The site on this exo-alpha-sialidase from Streptantibioticus silvisoli posed a mixed chemical problem. It consisted mostly of β-strands, with exposed backbone groups and hydrophobic side chains lying among acids and arginines. A binder had to cover the greasy parts without leaving the polar ones unsatisfied.

Target sequence: MTARCSLLQPPGGPLLFAGPADPAARQTMALRASTDGGRTWTPVRTLSQLPAGYSDLERTAAGEVGVLYETGTATSYDRIAFVRIPLSTLEP

Starting design, an 86-residue minibinder: DNNKNVPVTIRIEKLSEDLSEDEYNKTLDKIASFMIRLLRKHGMKFLSLSPSKKGKKFIRDLVFFGSFKKIRKILKKNLKKIVAIN

All structures and binding effects described here were predicted, not measured. The binder began with its first strand paired against a target strand and its second helix lying across the neighbouring side chains. Residues below are the binder's unless marked as the target's.

## Trial 1: positions 10, 68 and 83

All told, the Ile10→Gln, Phe68→Tyr and Val83→Trp variant was predicted to bind no differently, so the start remained the working design. In the second helix, Trp83 reached further across the target and Tyr68 hydrogen-bonded to target Glu70. On the first strand, however, Gln10 gave up most of isoleucine's packing against target Ile80. Gains and losses may have cancelled.

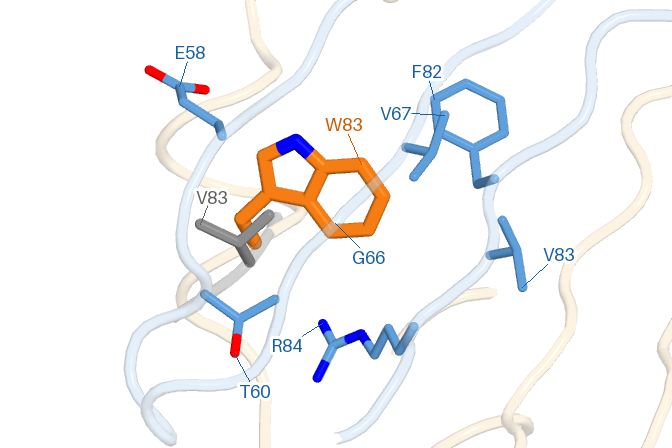
Val83→Trp near target Glu58, Thr60, Phe82 and Arg84, with the old side chain gray, the new one orange and target residues blue. Each close-up shows one of several predicted models, with close polar atoms joined by dashes; the description keeps to bonds found in a majority of the models.

## Trial 2: positions 13, 15 and 82

Glu13→Lys, Leu15→Tyr and Ile82→Trp came out level with the working design in the prediction and were set aside. Lys13 added a hydrogen bond to target Tyr69, and the loop residue Tyr15 settled against target Arg45, Val83 and Ile85. Trp82 still rested on target Phe82, but Met35 and Leu79 each lost a contact, perhaps offsetting the additions.

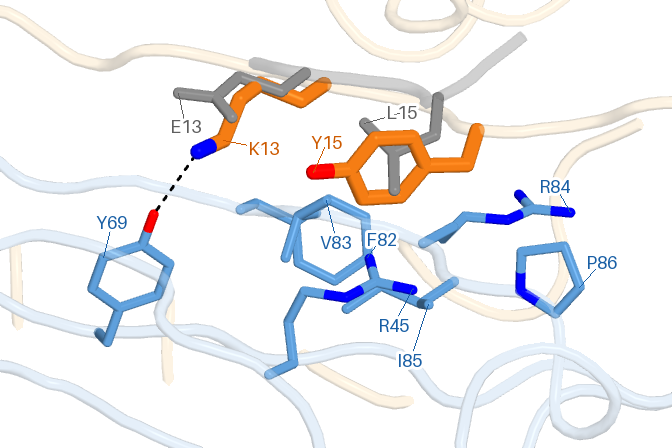
Glu13→Lys and Leu15→Tyr near target Arg45, Tyr69, Val83 and Ile85.

## Trial 3: positions 1, 14 and 72

The predicted consequence of Asp1→Ser, Lys14→Ile and Arg72→Tyr was strengthened binding, making this the working design. On the second helix, Arg72 had formed salt bridges with target Asp56 and Glu70. Tyr72 instead nestled among target Tyr54, Leu68, Tyr69, Glu70 and Ile80, hydrogen-bonding to Asp56 and nearby target backbone. A ring with a polar tip plausibly suited this mixed patch.

Ile14 may also have helped, trading a salt bridge with target Glu64 for packing on target Arg84 and removing a positive charge beside it. Ser1 made no lasting contact.

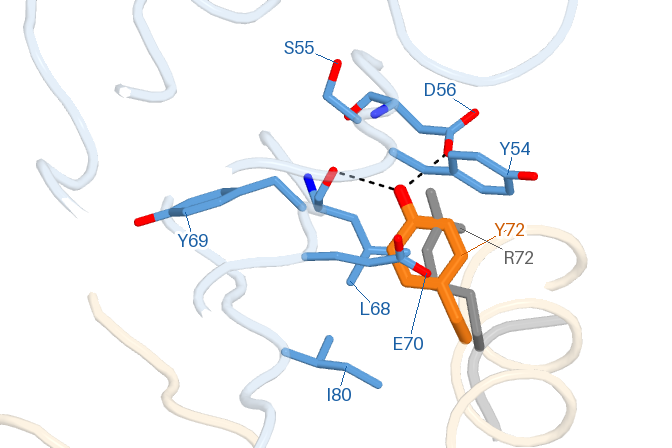
Arg72→Tyr among target Tyr54, Asp56, Leu68, Glu70 and Ile80.

## Trial 4: positions 10, 75 and 76

For Ile10→Val, Leu75→Pro and Lys76→Arg, predicted binding was far lower, and the variant was discarded. Val10 still touched target Ile80, and Arg76 kept the salt bridge to target Asp56. Pro75 lost leucine's hold on target Leu68 and Ile80. Since proline also lacks the backbone NH that a helix needs, it was the likeliest cause.

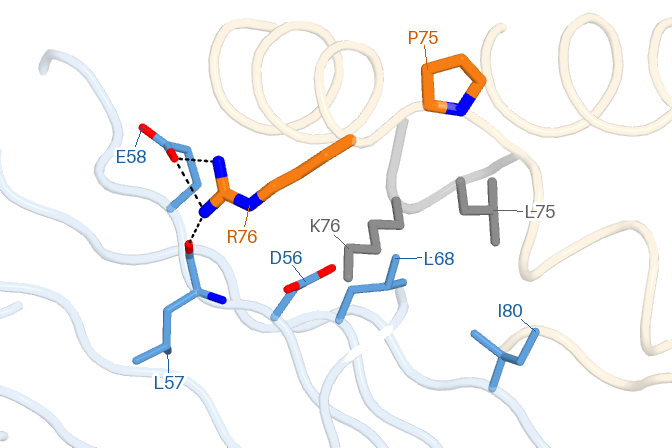
Lys76→Arg and Leu75→Pro near target Asp56, Leu68 and Ile80.

## Trial 5: positions 11, 68 and 83

My guess from the prediction was that Arg11→Ala, Phe68→Leu and Val83→Lys left binding unchanged, and none was kept. Ala11 removed a like charge beside target Arg79 while preserving the strand pairing, and Leu68 covered much the same surface as phenylalanine. Lys83 left target Glu58 and Phe82 for Thr60, possibly cancelling any electrostatic relief.

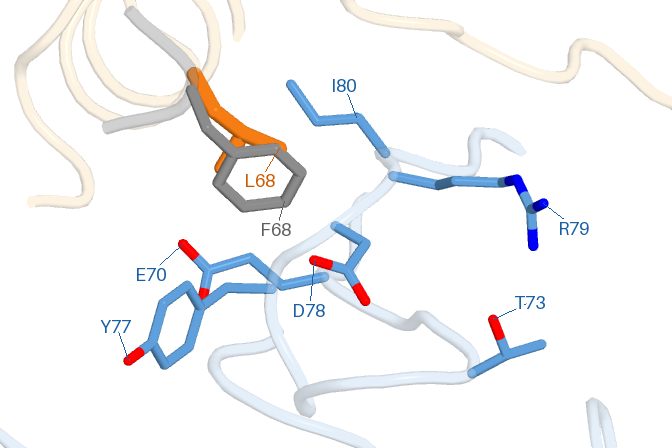
Phe68→Leu beside target Glu70, Tyr77, Arg79 and Ile80.

## Trial 6: positions 11, 13 and 16

Against the target, the Arg11→Asp, Glu13→Gln and Ser16→Asn variant performed better in the model and became the working design. Asp11 turned the repulsion with target Arg79 into a salt bridge, and Asp61, on the third strand, engaged that arginine too. Gln13 kept the same backbone bonds, while Asn16 leaned on target Pro86. The charge reversal seemed the best explanation, though it was not tested alone.

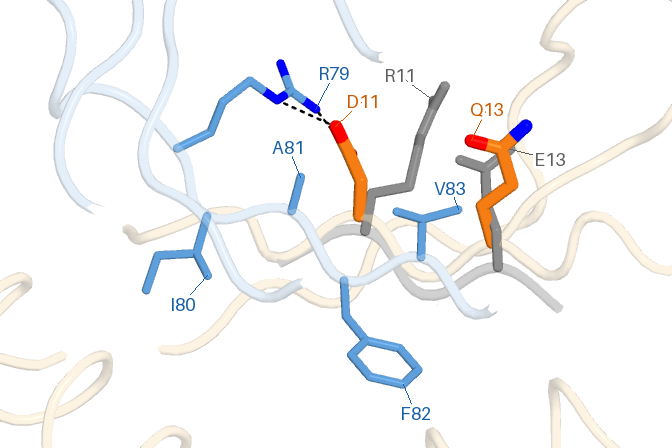
Arg11→Asp and Glu13→Gln along target Arg79, Ala81, Phe82 and Val83.

## Trial 7: positions 13, 16 and 68

All told, Gln13→Glu, Asn16→Ser and Phe68→His gave about the same predicted binding and were not adopted. Glu13 preserved the strand pairing, Ser16 hydrogen-bonded to target Glu64, and His68 to target Glu70 and the Tyr77 backbone. Undoing two of the previous substitutions cost nothing evident, which pointed to Asp11 as the useful one, unless histidine masked a loss.

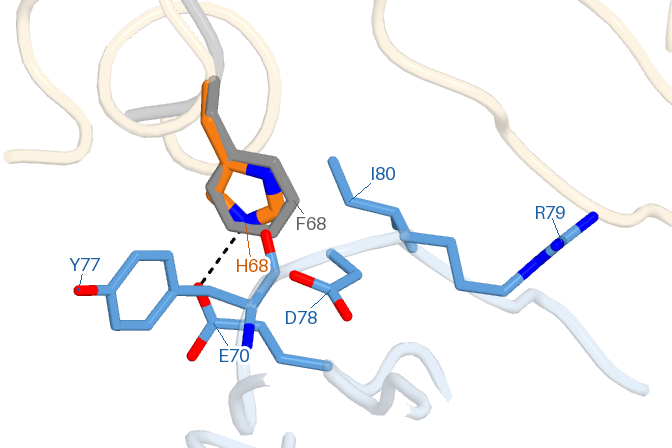
Phe68→His beside target Glu70, Tyr77 and Ile80.

## Trial 8: positions 11, 61 and 82

If tested, Asp11→Asn, Asp61→Glu and Ile82→Phe would be expected to fall behind the working design, so they were dropped. Glu61 retained its salt bridge to target Arg79, and the new ring at position 82 still met target Phe82. Asn11 offered the arginine only a neutral hydrogen bond, again suggesting that the charge at position 11 mattered.

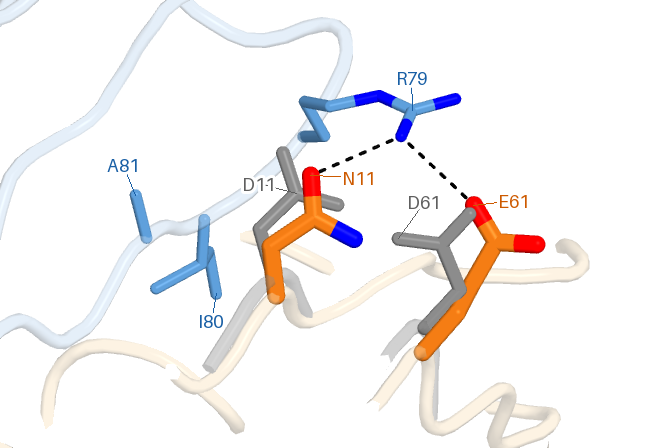
Asp11→Asn and Asp61→Glu near target Arg79 and Ala81.

## Trial 9: positions 9, 27 and 72

Thr9→Val, Thr27→Gln and Tyr72→Val had weakened binding as their modelled consequence and were rejected. Val9 kept threonine's contacts, and Gln27, in the first helix, gained a hydrogen bond to target Arg84. Val72 reached only target Ile80, and Lys76 lost its salt bridge. Giving up tyrosine's broad packing and hydrogen bonds probably dominated.

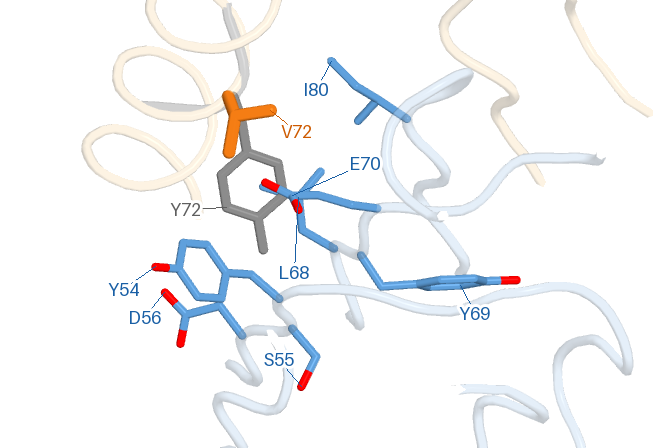
Tyr72→Val among target Tyr54, Asp56, Leu68 and Ile80.

## Trial 10: positions 15, 72 and 82

For Leu15→Met, Tyr72→Ile and Ile82→Leu, computed binding was much lower, and the working design stood. Met15 and Leu82 kept their predecessors' contacts. Ile72 touched target Leu68, Glu70 and Ile80 but made no hydrogen bonds, suggesting that an aliphatic side chain could not replace tyrosine. The contacts did not explain why this fared worse than the valine variant.

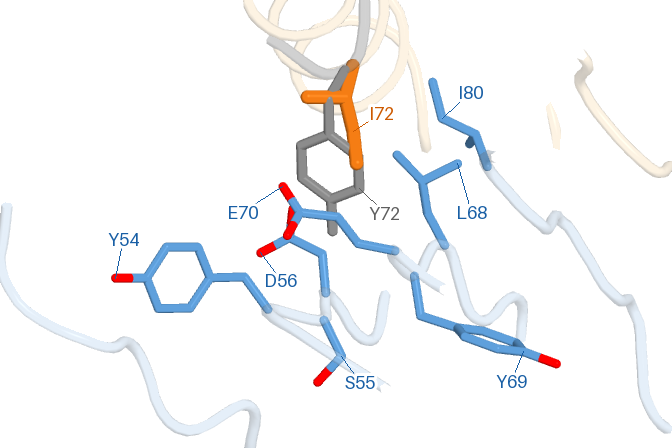
Tyr72→Ile among target Asp56, Leu68, Glu70 and Ile80.

## Trial 11: positions 12, 61 and 71

My reading of the prediction was that Ile12→Val, Asp61→Ser and Ile71→Val left binding unchanged, and they went no further. Val12 only grazed target Phe82, as isoleucine had, and Val71 still reached target Ile80. Ser61 lost the salt bridge to target Arg79, which was apparently dispensable with Asp11 present.

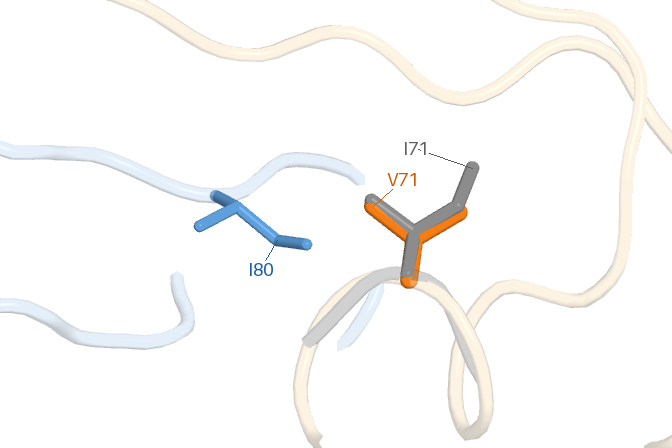
Ile71→Val beside target Ile80.

## Trial 12: positions 13, 75 and 76

The Gln13→Glu, Leu75→Glu and Lys76→Pro variant performed far worse against the target in the prediction and was discarded. It could not be placed reliably, so its contacts were unknown. Glu13 had been tolerated before. More probably, Glu75 put a charge where leucine had met target Leu68 and Ile80, while Pro76 disturbed the helix and removed the salt bridge to target Asp56.

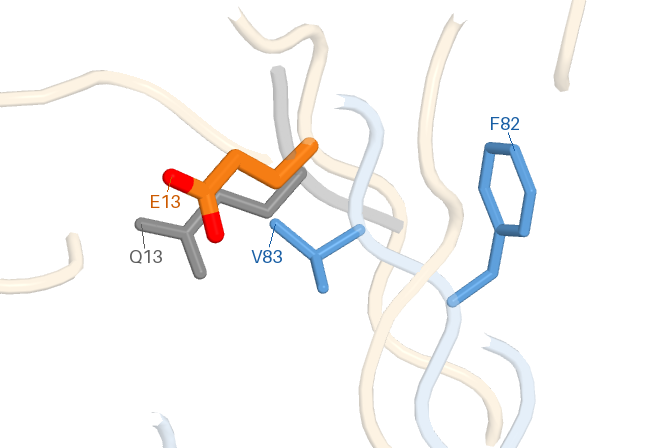
Gln13→Glu near target Phe82 and Val83, with the variant laid onto the earlier design's pose.

## Trial 13: positions 2, 68 and 69

All told, the Asn2→Pro, Phe68→Ala and Lys69→Arg variant was predicted to bind more strongly and became the working design. Pro2 lay against target Tyr77, and Arg69 against target Tyr54, where neither predecessor had held a steady contact. Ala68 surrendered most of phenylalanine's packing, yet Ser1 gained a backbone hydrogen bond to target Tyr77, and Tyr72 gained bonds to the target backbone at Ser55 and Asp56. Removing the ring may have let its surroundings settle, but no substitution could be credited alone.

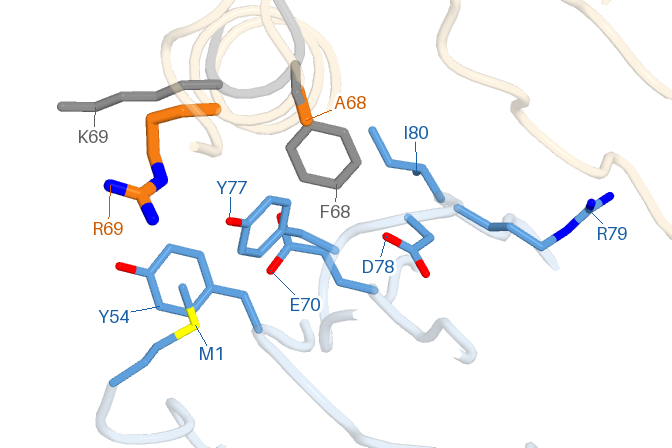
Phe68→Ala and Lys69→Arg near target Tyr54, Glu70, Tyr77 and Ile80.

## Trial 14: positions 1, 2 and 15

Ser1→Asp, Pro2→Asn and Leu15→Asp came out behind the working design in the model and were not kept. Asp1 lost the bond to target Tyr77, although Asn2 still touched that residue. Asp15 formed a salt bridge with target Arg45 but abandoned target Val83 and Ile85. The exposed ion pair may not have repaid those losses.

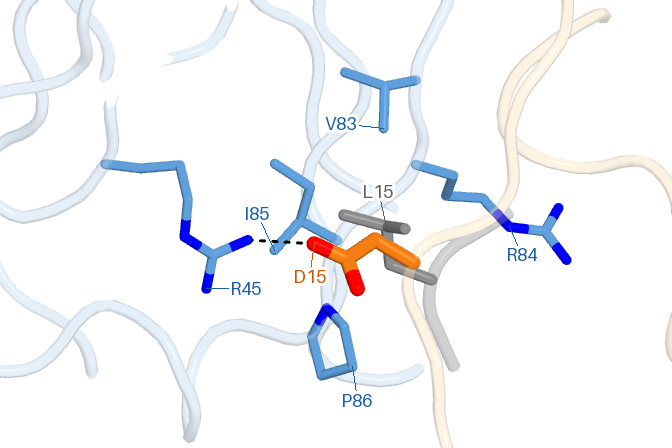
Leu15→Asp near target Arg45, Val83 and Ile85.

## Trial 15: positions 15, 68 and 69

The expected consequence of Leu15→Gln, Ala68→Ser and Arg69→Glu was preserved binding, so the working design stayed. Gln15 hydrogen-bonded to target Arg45 while still packing on target Val83 and Ile85. Ser68 made little contact, and Glu69 let go of target Tyr54, suggesting that the Arg69 contact was not essential.

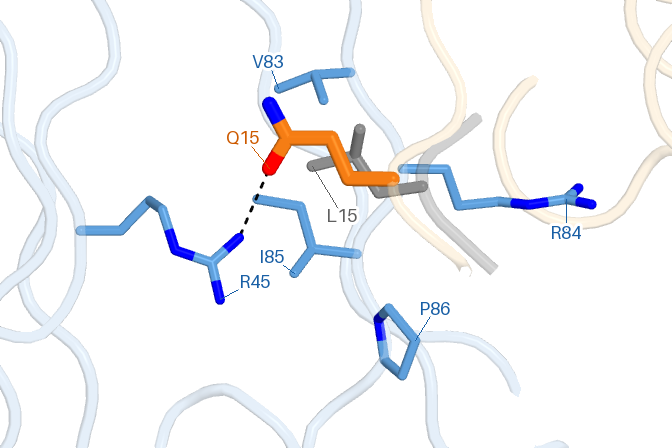
Leu15→Gln near target Arg45, Val83 and Ile85.

## Trial 16: positions 69, 79 and 83

For Arg69→His, Leu79→Phe and Val83→Ala, predicted binding was steady, and none was carried forward. Phe79 extended leucine's footprint to target Leu57 and Val67, while Ala83 lost target Phe82 and His69 lost target Tyr54. The larger side chain may have compensated for its smaller helix neighbour.

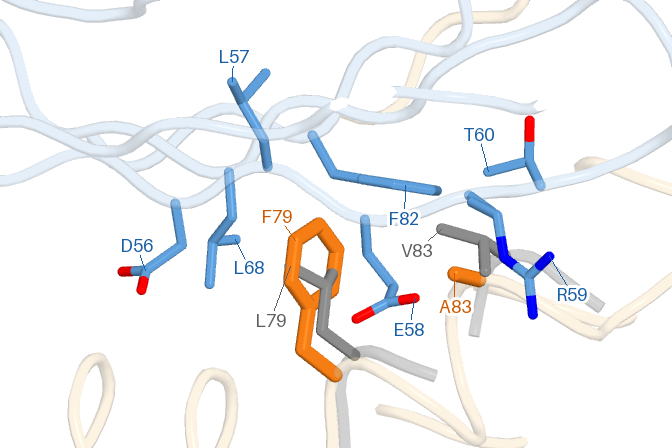
Leu79→Phe and Val83→Ala near target Leu57, Glu58, Leu68 and Phe82.

## Trial 17: positions 1, 15 and 75

My guess, following the prediction, was that Ser1→Gln, Leu15→Trp and Leu75→Met weakened binding, and they were rejected. Gln1 lost the bond to target Tyr77, and Asn16 its bond to target Glu64. Yet Trp15 added packing on target Arg45 and Leu47, and Met75 still met target Leu68, so the contacts explained the decline only partly.

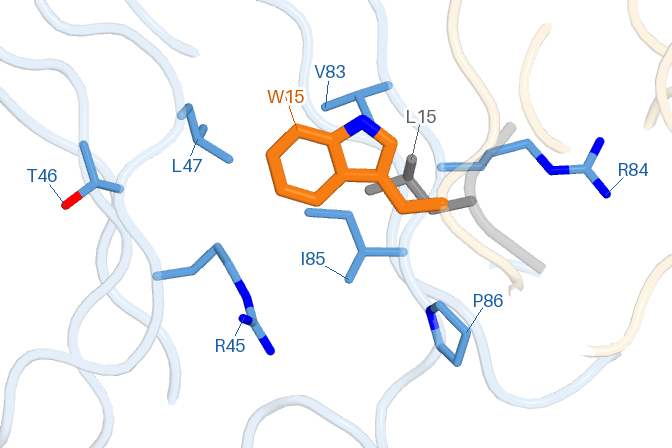
Leu15→Trp near target Arg45, Leu47, Val83 and Ile85.

The best design overall came from trial 13 and combined the substitutions of trials 3, 6 and 13. It had a confidently modelled interface and was predicted to bind far better than the start.

Final design: SPNKNVPVTIDIQILNEDLSEDEYNKTLDKIASFMIRLLRKHGMKFLSLSPSKKGKKFIRDLVFFGSARKIYKILKKNLKKIVAIN

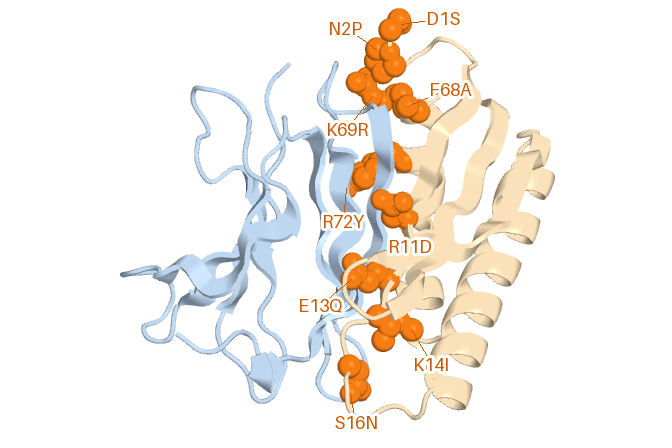
The final complex, with the target pale blue, the binder pale orange and side chains that differ from the start as orange spheres.

For this target, the predictions favored a strand whose backbone at positions 9, 11 and 13 paired with target Ile80, Phe82 and Arg84, with an acid at position 11 facing target Arg79. On the second helix they favored tyrosine at 72 for both packing and hydrogen bonds, leucine at 75, and a hydrophobic residue at 79 over target Leu68 and Phe82. Lys76 and Lys80 complemented target Asp56 and Glu58. Ser1 and Pro2 at target Tyr77 accompanied the last gain, while positions 68, 69 and 83 tolerated varied side chains.

Because substitutions came in groups, the warnings remain inferences. The predictions argued against proline within the second helix, a charge at 75, an aliphatic residue at 72, losing the acid at 11, and trading the packing at 15 for a salt bridge.